The starting design is a nanobody against the sporulation protein Cse60 of the Bacillus cereus group.

Target sequence: MLPLQVKLINSEFLDRGIEFEDAINVFCKTIEANGYEVTDIKYQMTYTPAEPSVSCSSEQVHTALIMYK

Starting design: QVQLQESGGGLVQAGGSLRLSCTVSGRIGISTQMGWFRQAAGKGREFVAAMAVFEREAYHTDSVKGRFTISKDSAKNTMYLQMNSLKPEDTAVYYCAHGKYSLRQPDEDVYDNWGQGTQVTVSS

Modelled complex:
Amino acid sequence: MLPLQVKLINSEFLDRGIEFEDAINVFCKTIEANGYEVTDIKYQMTYTPAEPSVSCSSEQVHTALIMYK
Amino acid sequence: QVQLQESGGGLVQAGGSLRLSCTVSGRIGISTQMGWFRQAAGKGREFVAAMAVFEREAYHTDSVKGRFTISKDSAKNTMYLQMNSLKPEDTAVYYCAHGKYSLRQPDEDVYDNWGQGTQVTVSS
């Protein structure tokens, strides 16, 4: 039985100008070229903390957990 | 095709610090990665650190974790290796490298382009 492996892609850690979907596609194409299969992708969006007393915009943080084996 | 040029090497005493630079000319694709390797006299070339172009996270070999930090300035097409707490065993020619993004970051075979190398010498 092959072990399940995971990759976390977090929009906060992407380089400037990199779209979240593009990072997912780069990783998935890479592992498929290496003989792995993506078995699931779990997505979550959260907000960065904002100053409670100020009308500062929160930043959306997009996270994908890519499962593959 | 990219071209790579290292700089910042030199002689430093043990415990000291150096910062290496790797300037990249040419087009860098999103599906690529940059890495640092080193080769001590009479030894094989070994992996030091790598970073995918699409991410800001880094991968370091165990012997340099906590002492060396790879980083990049994408506006200047420059990758850096900050080397702190240097030891005589860090003495080597340091190479920057570029290749397709891979799960095998430590494998030199996945890198297609290499710099000329810069000598780092750490005296005791």

Numbering is sequential along each chain, not an antibody scheme. The binder's CDR2 lies along a target loop, where Phe54 and Arg56 form backbone hydrogen bonds with target Asp15 and Phe13, respectively. Binder Ile30, Tyr101 and Leu103 rest against a target helix. All structures and binding changes here come from computational prediction, not laboratory measurement.

## Step 1

Problem: What happens on replacing the binder's Ser31 to Val in CDR1 and Val53 to Tyr in CDR2?

Solution: The modelled interaction gets weaker, so the starting design remains the incumbent, the best so far. Ser31 only grazes target Val26, and Val53 target Asp15, yet the variant cannot be placed reliably. Added bulk may be responsible.

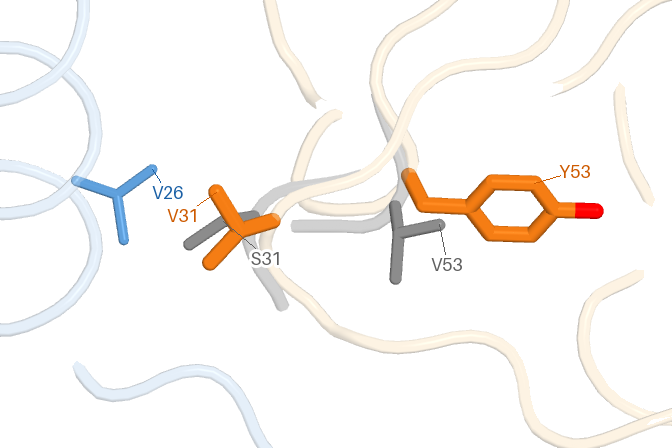
Ser31 to Val and Val53 to Tyr with target Val26, showing old side chains in gray, new ones in orange and target residues in blue. Each close-up shows one of several predicted models, with close polar atoms joined by dashes; a bond that most other predictions lack is treated as absent in the text.

## Step 2

Problem: How do Glu57 to Thr in CDR2 and Tyr101 to Leu in CDR3 fare?

Solution: They are predicted to improve binding, and both are kept. Thr57 gives up glutamate's contact with target Phe13, while Leu101 retains target Thr30 but loses Phe27. Binder Phe54 trades target Ile18 for Leu14, suggesting a resettled hydrophobic fit, though neither replacement can be credited alone.

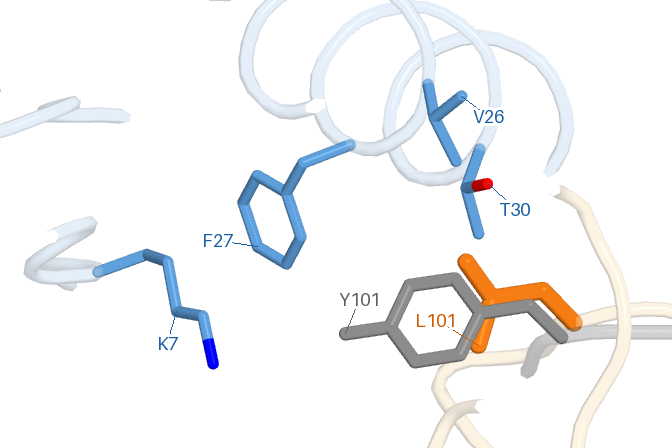
Tyr101 to Leu with target Val26, Phe27 and Thr30.

## Step 3

Problem: What follows from Arg56 to Ile and Tyr59 to Thr, both in CDR2?

Solution: The predicted effect is negative, and the incumbent stays. Arg56 lies against target Phe13 and hydrogen-bonds to the backbone of Glu12 and Leu14; Tyr59 bonds to target Lys7. The variant's placement is uncertain, perhaps because isoleucine's side chain cannot donate hydrogen bonds.

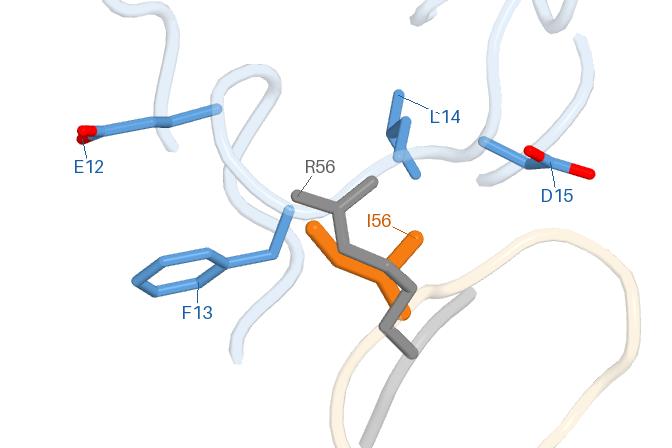
Arg56 to Ile with target Glu12 through Asp15.

## Step 4

Problem: What does Ser31 to Pro do in CDR1?

Solution: It is predicted to impair binding greatly and is dropped. Serine merely brushes target Val26, but no dependable complex emerges with proline, which may distort CDR1 by restricting its backbone.

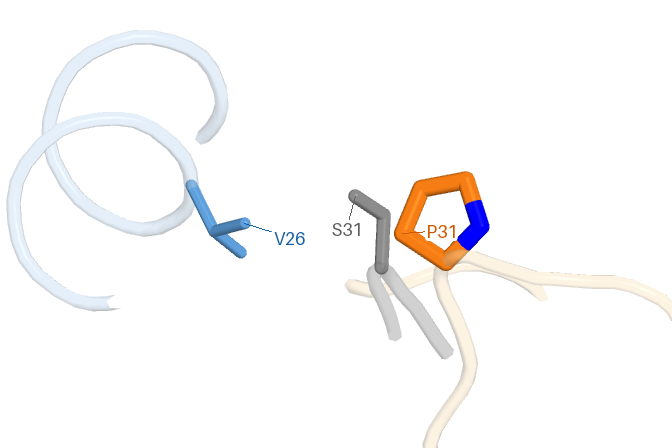
Ser31 to Pro with target Val26.

## Step 5

Problem: What about Ser31 to Ile in CDR1 with Leu103 to Arg in CDR3?

Solution: The modelled interaction gets much weaker, and neither is kept. Ser31 is peripheral, whereas Leu103 nestles among target Phe27, Ile31, Asn34 and Tyr36. A charge in this largely hydrophobic patch could explain why the variant finds no clear position.

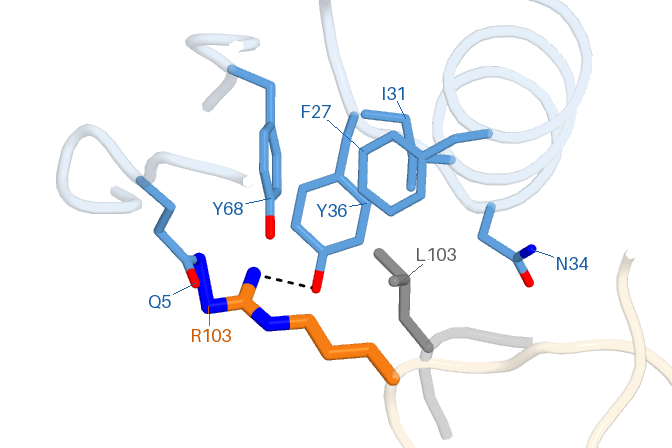
Leu103 to Arg with target Phe27, Ile31, Asn34 and Tyr36.

## Step 6

Problem: How does Glu55 to Leu in CDR2 affect the design?

Solution: The predicted effect is strongly negative, so glutamate stays. It forms a salt bridge with target Lys7 and touches Leu14. Leucine cannot pair with that charge, a likely reason the model no longer settles on an arrangement.

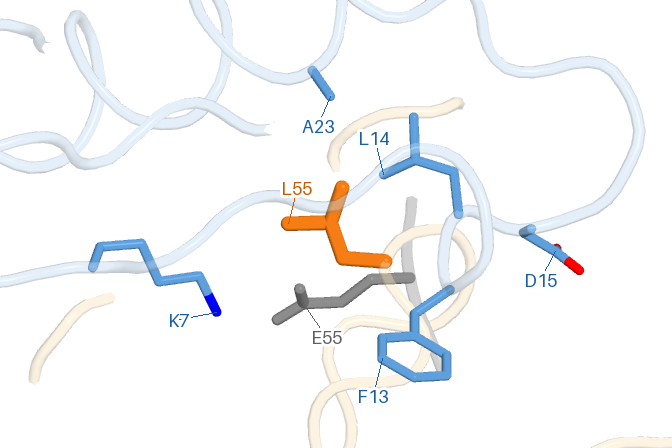
Glu55 to Leu with target Lys7, Phe13 and Leu14.

## Step 7

Problem: What comes of Leu101 to Glu and Ser102 to Gly in CDR3?

Solution: Predicted binding falls sharply, and both are discarded. Leu101 leans on target Thr30, and Ser102 skims Thr30 and Asn34; the variant has no trustworthy placement. A charge replacing nonpolar contact, glycine's flexibility, or both may be to blame.

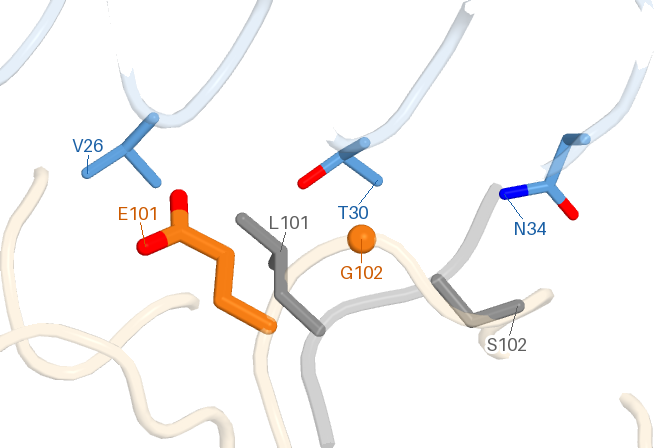
Leu101 to Glu and Ser102 to Gly with target Val26, Thr30 and Asn34.

## Step 8

Problem: What results from Ser31 to Asp in CDR1 and Tyr59 to Phe in CDR2?

Solution: The modelled interaction gets stronger, making this the incumbent. Asp31 grazes target Val26 as serine does, and Phe59, lacking a hydroxyl, loses the hydrogen bond to target Lys7. These contacts do not explain the gain, but that bond appears dispensable.

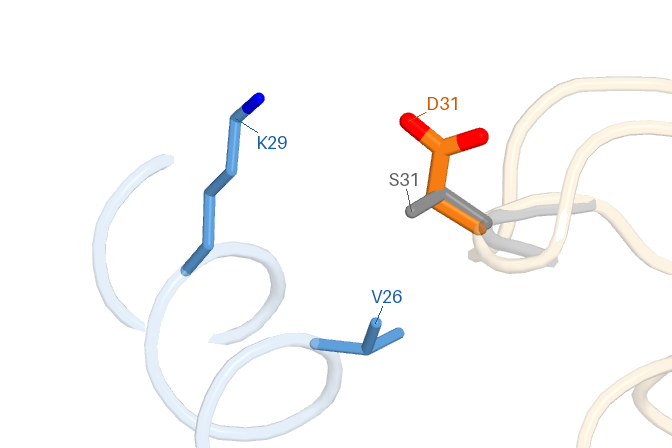
Ser31 to Asp with target Val26 and Lys29.

## Step 9

Problem: How do Ser102 to Asn and Arg104 to Tyr in CDR3 fare?

Solution: They are predicted to impair binding and are set aside. Asn102 turns a glancing contact with target Asn34 into a hydrogen bond, while neither residue at binder position 104 engages the target consistently. The contacts leave the loss unexplained.

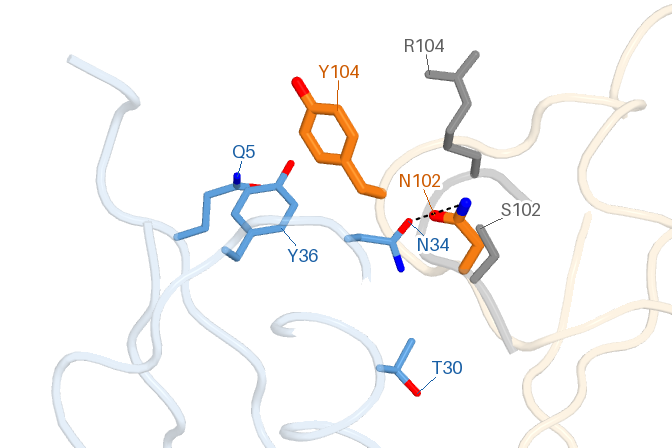
Ser102 to Asn and Arg104 to Tyr with target Thr30, Asn34 and Tyr36.

## Step 10

Problem: What is the effect of Val53 to Arg in CDR2 with Leu101 to Gln in CDR3?

Solution: The modelled interaction gets far weaker, and the incumbent holds. Val53 lightly touches target Asp15 and Leu101 rests on target Thr30, but the variant's contacts are unresolved. Arginine may crowd CDR2, or polar glutamine may suit the helix poorly.

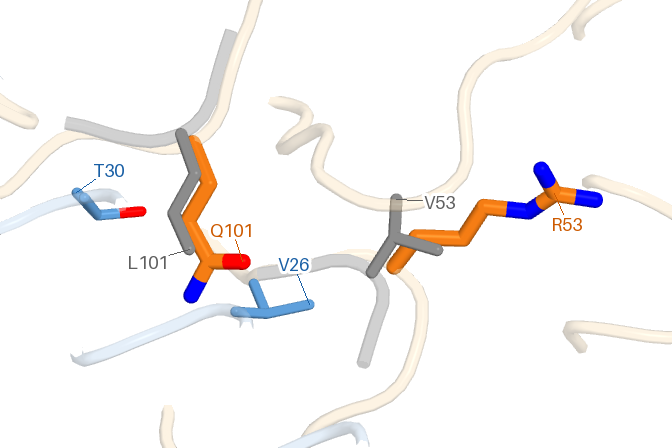
Val53 to Arg and Leu101 to Gln with target Val26 and Thr30.

## Step 11

Problem: What happens with Ser102 to Pro and Leu103 to Ser in CDR3?

Solution: A large negative effect is predicted, so neither carries forward. Ser102 has little contact to lose, but a small, polar serine at 103 probably cannot cover target Phe27, Ile31 and Tyr36 as leucine does. Proline may also bend the loop, and no reliable complex results.

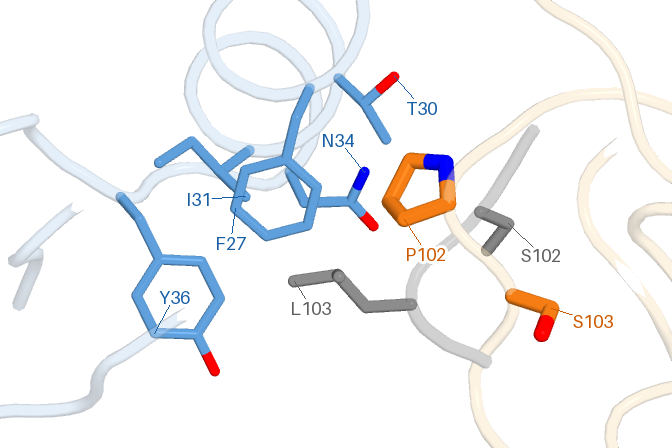
Ser102 to Pro and Leu103 to Ser with target Phe27, Ile31 and Tyr36.

## Step 12

Problem: What do Phe54 to His and Arg56 to His do in CDR2?

Solution: They are predicted to impair binding severely and are rejected. Phe54 sits against target Leu14, Ala23 and Val26, while Arg56 grips the target loop's backbone. Histidine is more polar than phenylalanine and shorter than arginine, so either replacement could account for the uncertain placement.

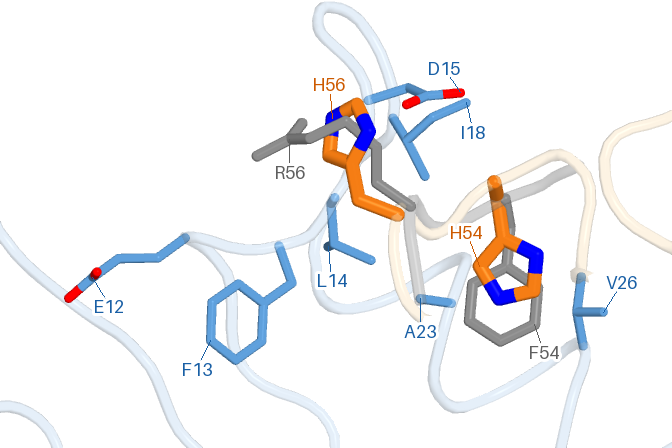
Phe54 to His and Arg56 to His with target Glu12 through Asp15, Ala23 and Val26.

## Step 13

Problem: What about Arg56 to Lys in CDR2 with Leu101 to Tyr in CDR3?

Solution: Predicted binding weakens, leaving the incumbent in place. Lys56 keeps the backbone bond with target Phe13 and touches Leu14 and Asp15, but loses arginine's bonds to Glu12 and Leu14. Tyr101 regains target Phe27, while binder Phe54 loses target Leu14. The lost interactions plausibly outweigh the added ones.

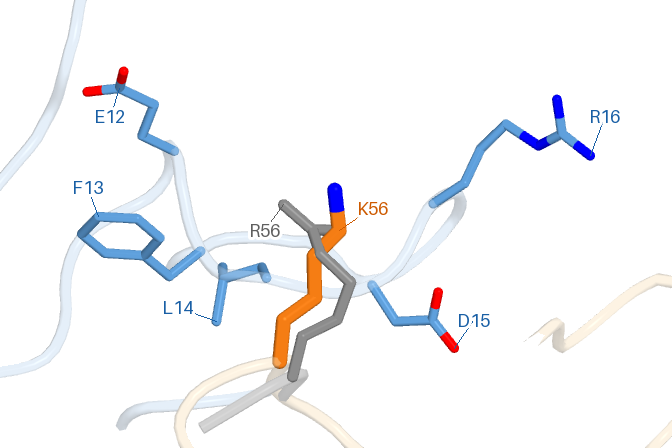
Arg56 to Lys with target Glu12 through Arg16.

## Step 14

Problem: What does Ser102 to Asn in CDR3 do alone?

Solution: The predicted effect is about neutral, and the incumbent stays. Both side chains just brush target Thr30 and Asn34. This points to Arg104 to Tyr, alone or in combination, as the liability in step 9.

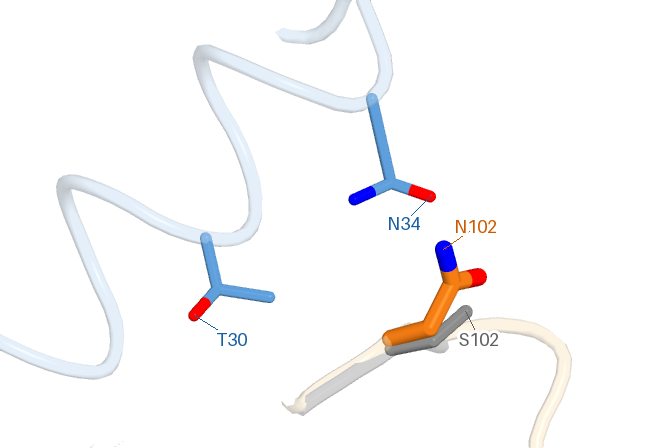
Ser102 to Asn with target Thr30 and Asn34.

## Step 15

Problem: What if Val53 to Ala in CDR2 accompanies Ser102 to Asn in CDR3?

Solution: The predicted effect is positive, and both join the incumbent. Contacts remain faint, with Ala53 near target Asp15 and Asn102 near target Thr30 and Asn34. Since Asn102 alone is neutral, alanine probably drives the gain, perhaps by giving CDR2 room to settle.

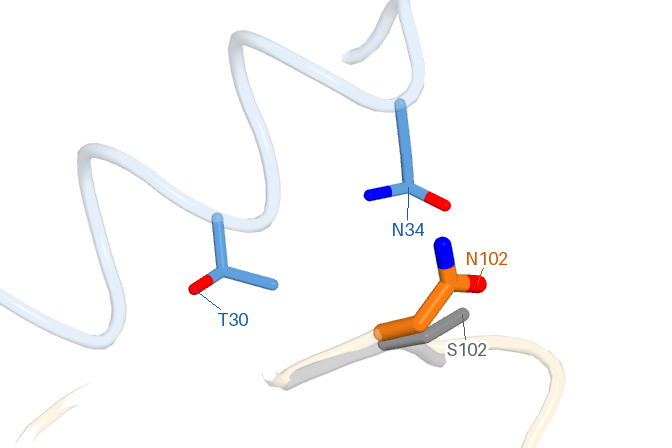
Ser102 to Asn beside target Thr30 and Asn34.

## Step 16

Problem: How does Gln105 to Met in CDR3 fare?

Solution: The modelled interaction gets stronger, and methionine is kept. Neither residue makes lasting contact with the target, so the contacts offer no explanation.

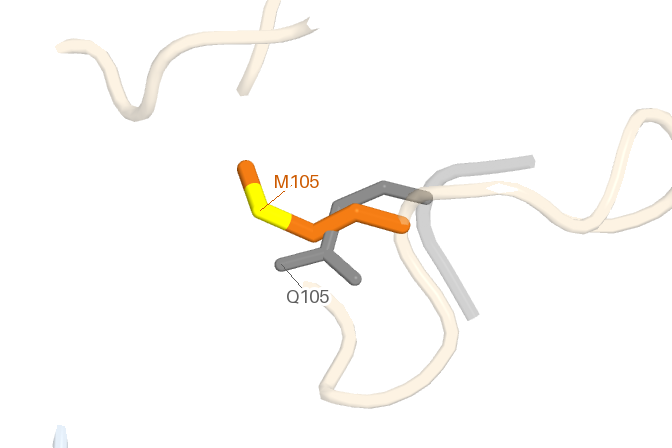
Gln105 to Met, with no target residue close enough to draw.

## What the target wants

The best design overall comes from step 16: QVQLQESGGGLVQAGGSLRLSCTVSGRIGIDTQMGWFRQAAGKGREFVAAMAAFERTAFHTDSVKGRFTISKDSAKNTMYLQMNSLKPEDTAVYYCAHGKLNLRMPDEDVYDNWGQGTQVTVSS

It carries Ser31 to Asp, Val53 to Ala, Glu57 to Thr, Tyr59 to Phe, Tyr101 to Leu, Ser102 to Asn and Gln105 to Met. Its interface is confidently modelled, and its predicted binding is far stronger than the starting design's.

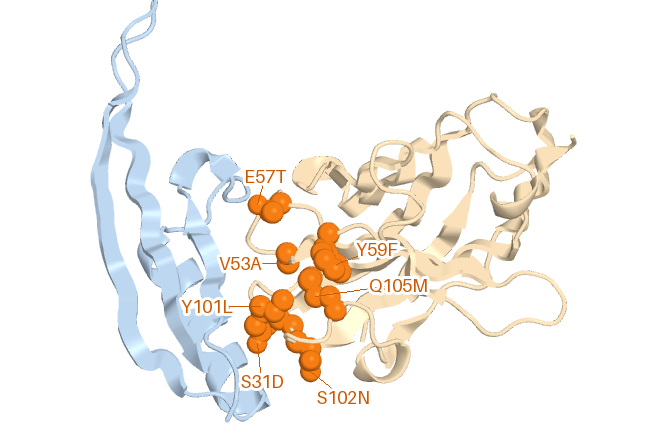
The final complex, with the target pale blue, the binder pale orange and side chains that differ from the start as orange spheres.

Around the target's loop, the predictions favor a hydrophobic ring at binder position 54 against target Leu14, Ala23 and Phe27, glutamate at 55 to pair with target Lys7, and arginine at 56 to hydrogen-bond to the target's backbone. Framework Lys72 and Ser74 add a salt bridge and a hydrogen bond to target Asp15.

Along the helix, they favor aliphatic side chains: binder Ile30 on target Ile18, Asp22 and Val26, Leu101 on target Thr30, and Leu103 among target Phe27, Ile31, Tyr36 and Tyr68. At the margins, the binder does well with a small residue at 53 and accepts aspartate at 31.

The predictions argue against binder Pro31 and Leu55. Less certainly, because the replacements come in pairs, they also disfavor bulk at 53, giving up Phe54 or Arg56, polar or charged residues at 101 and 103, and tyrosine at 104.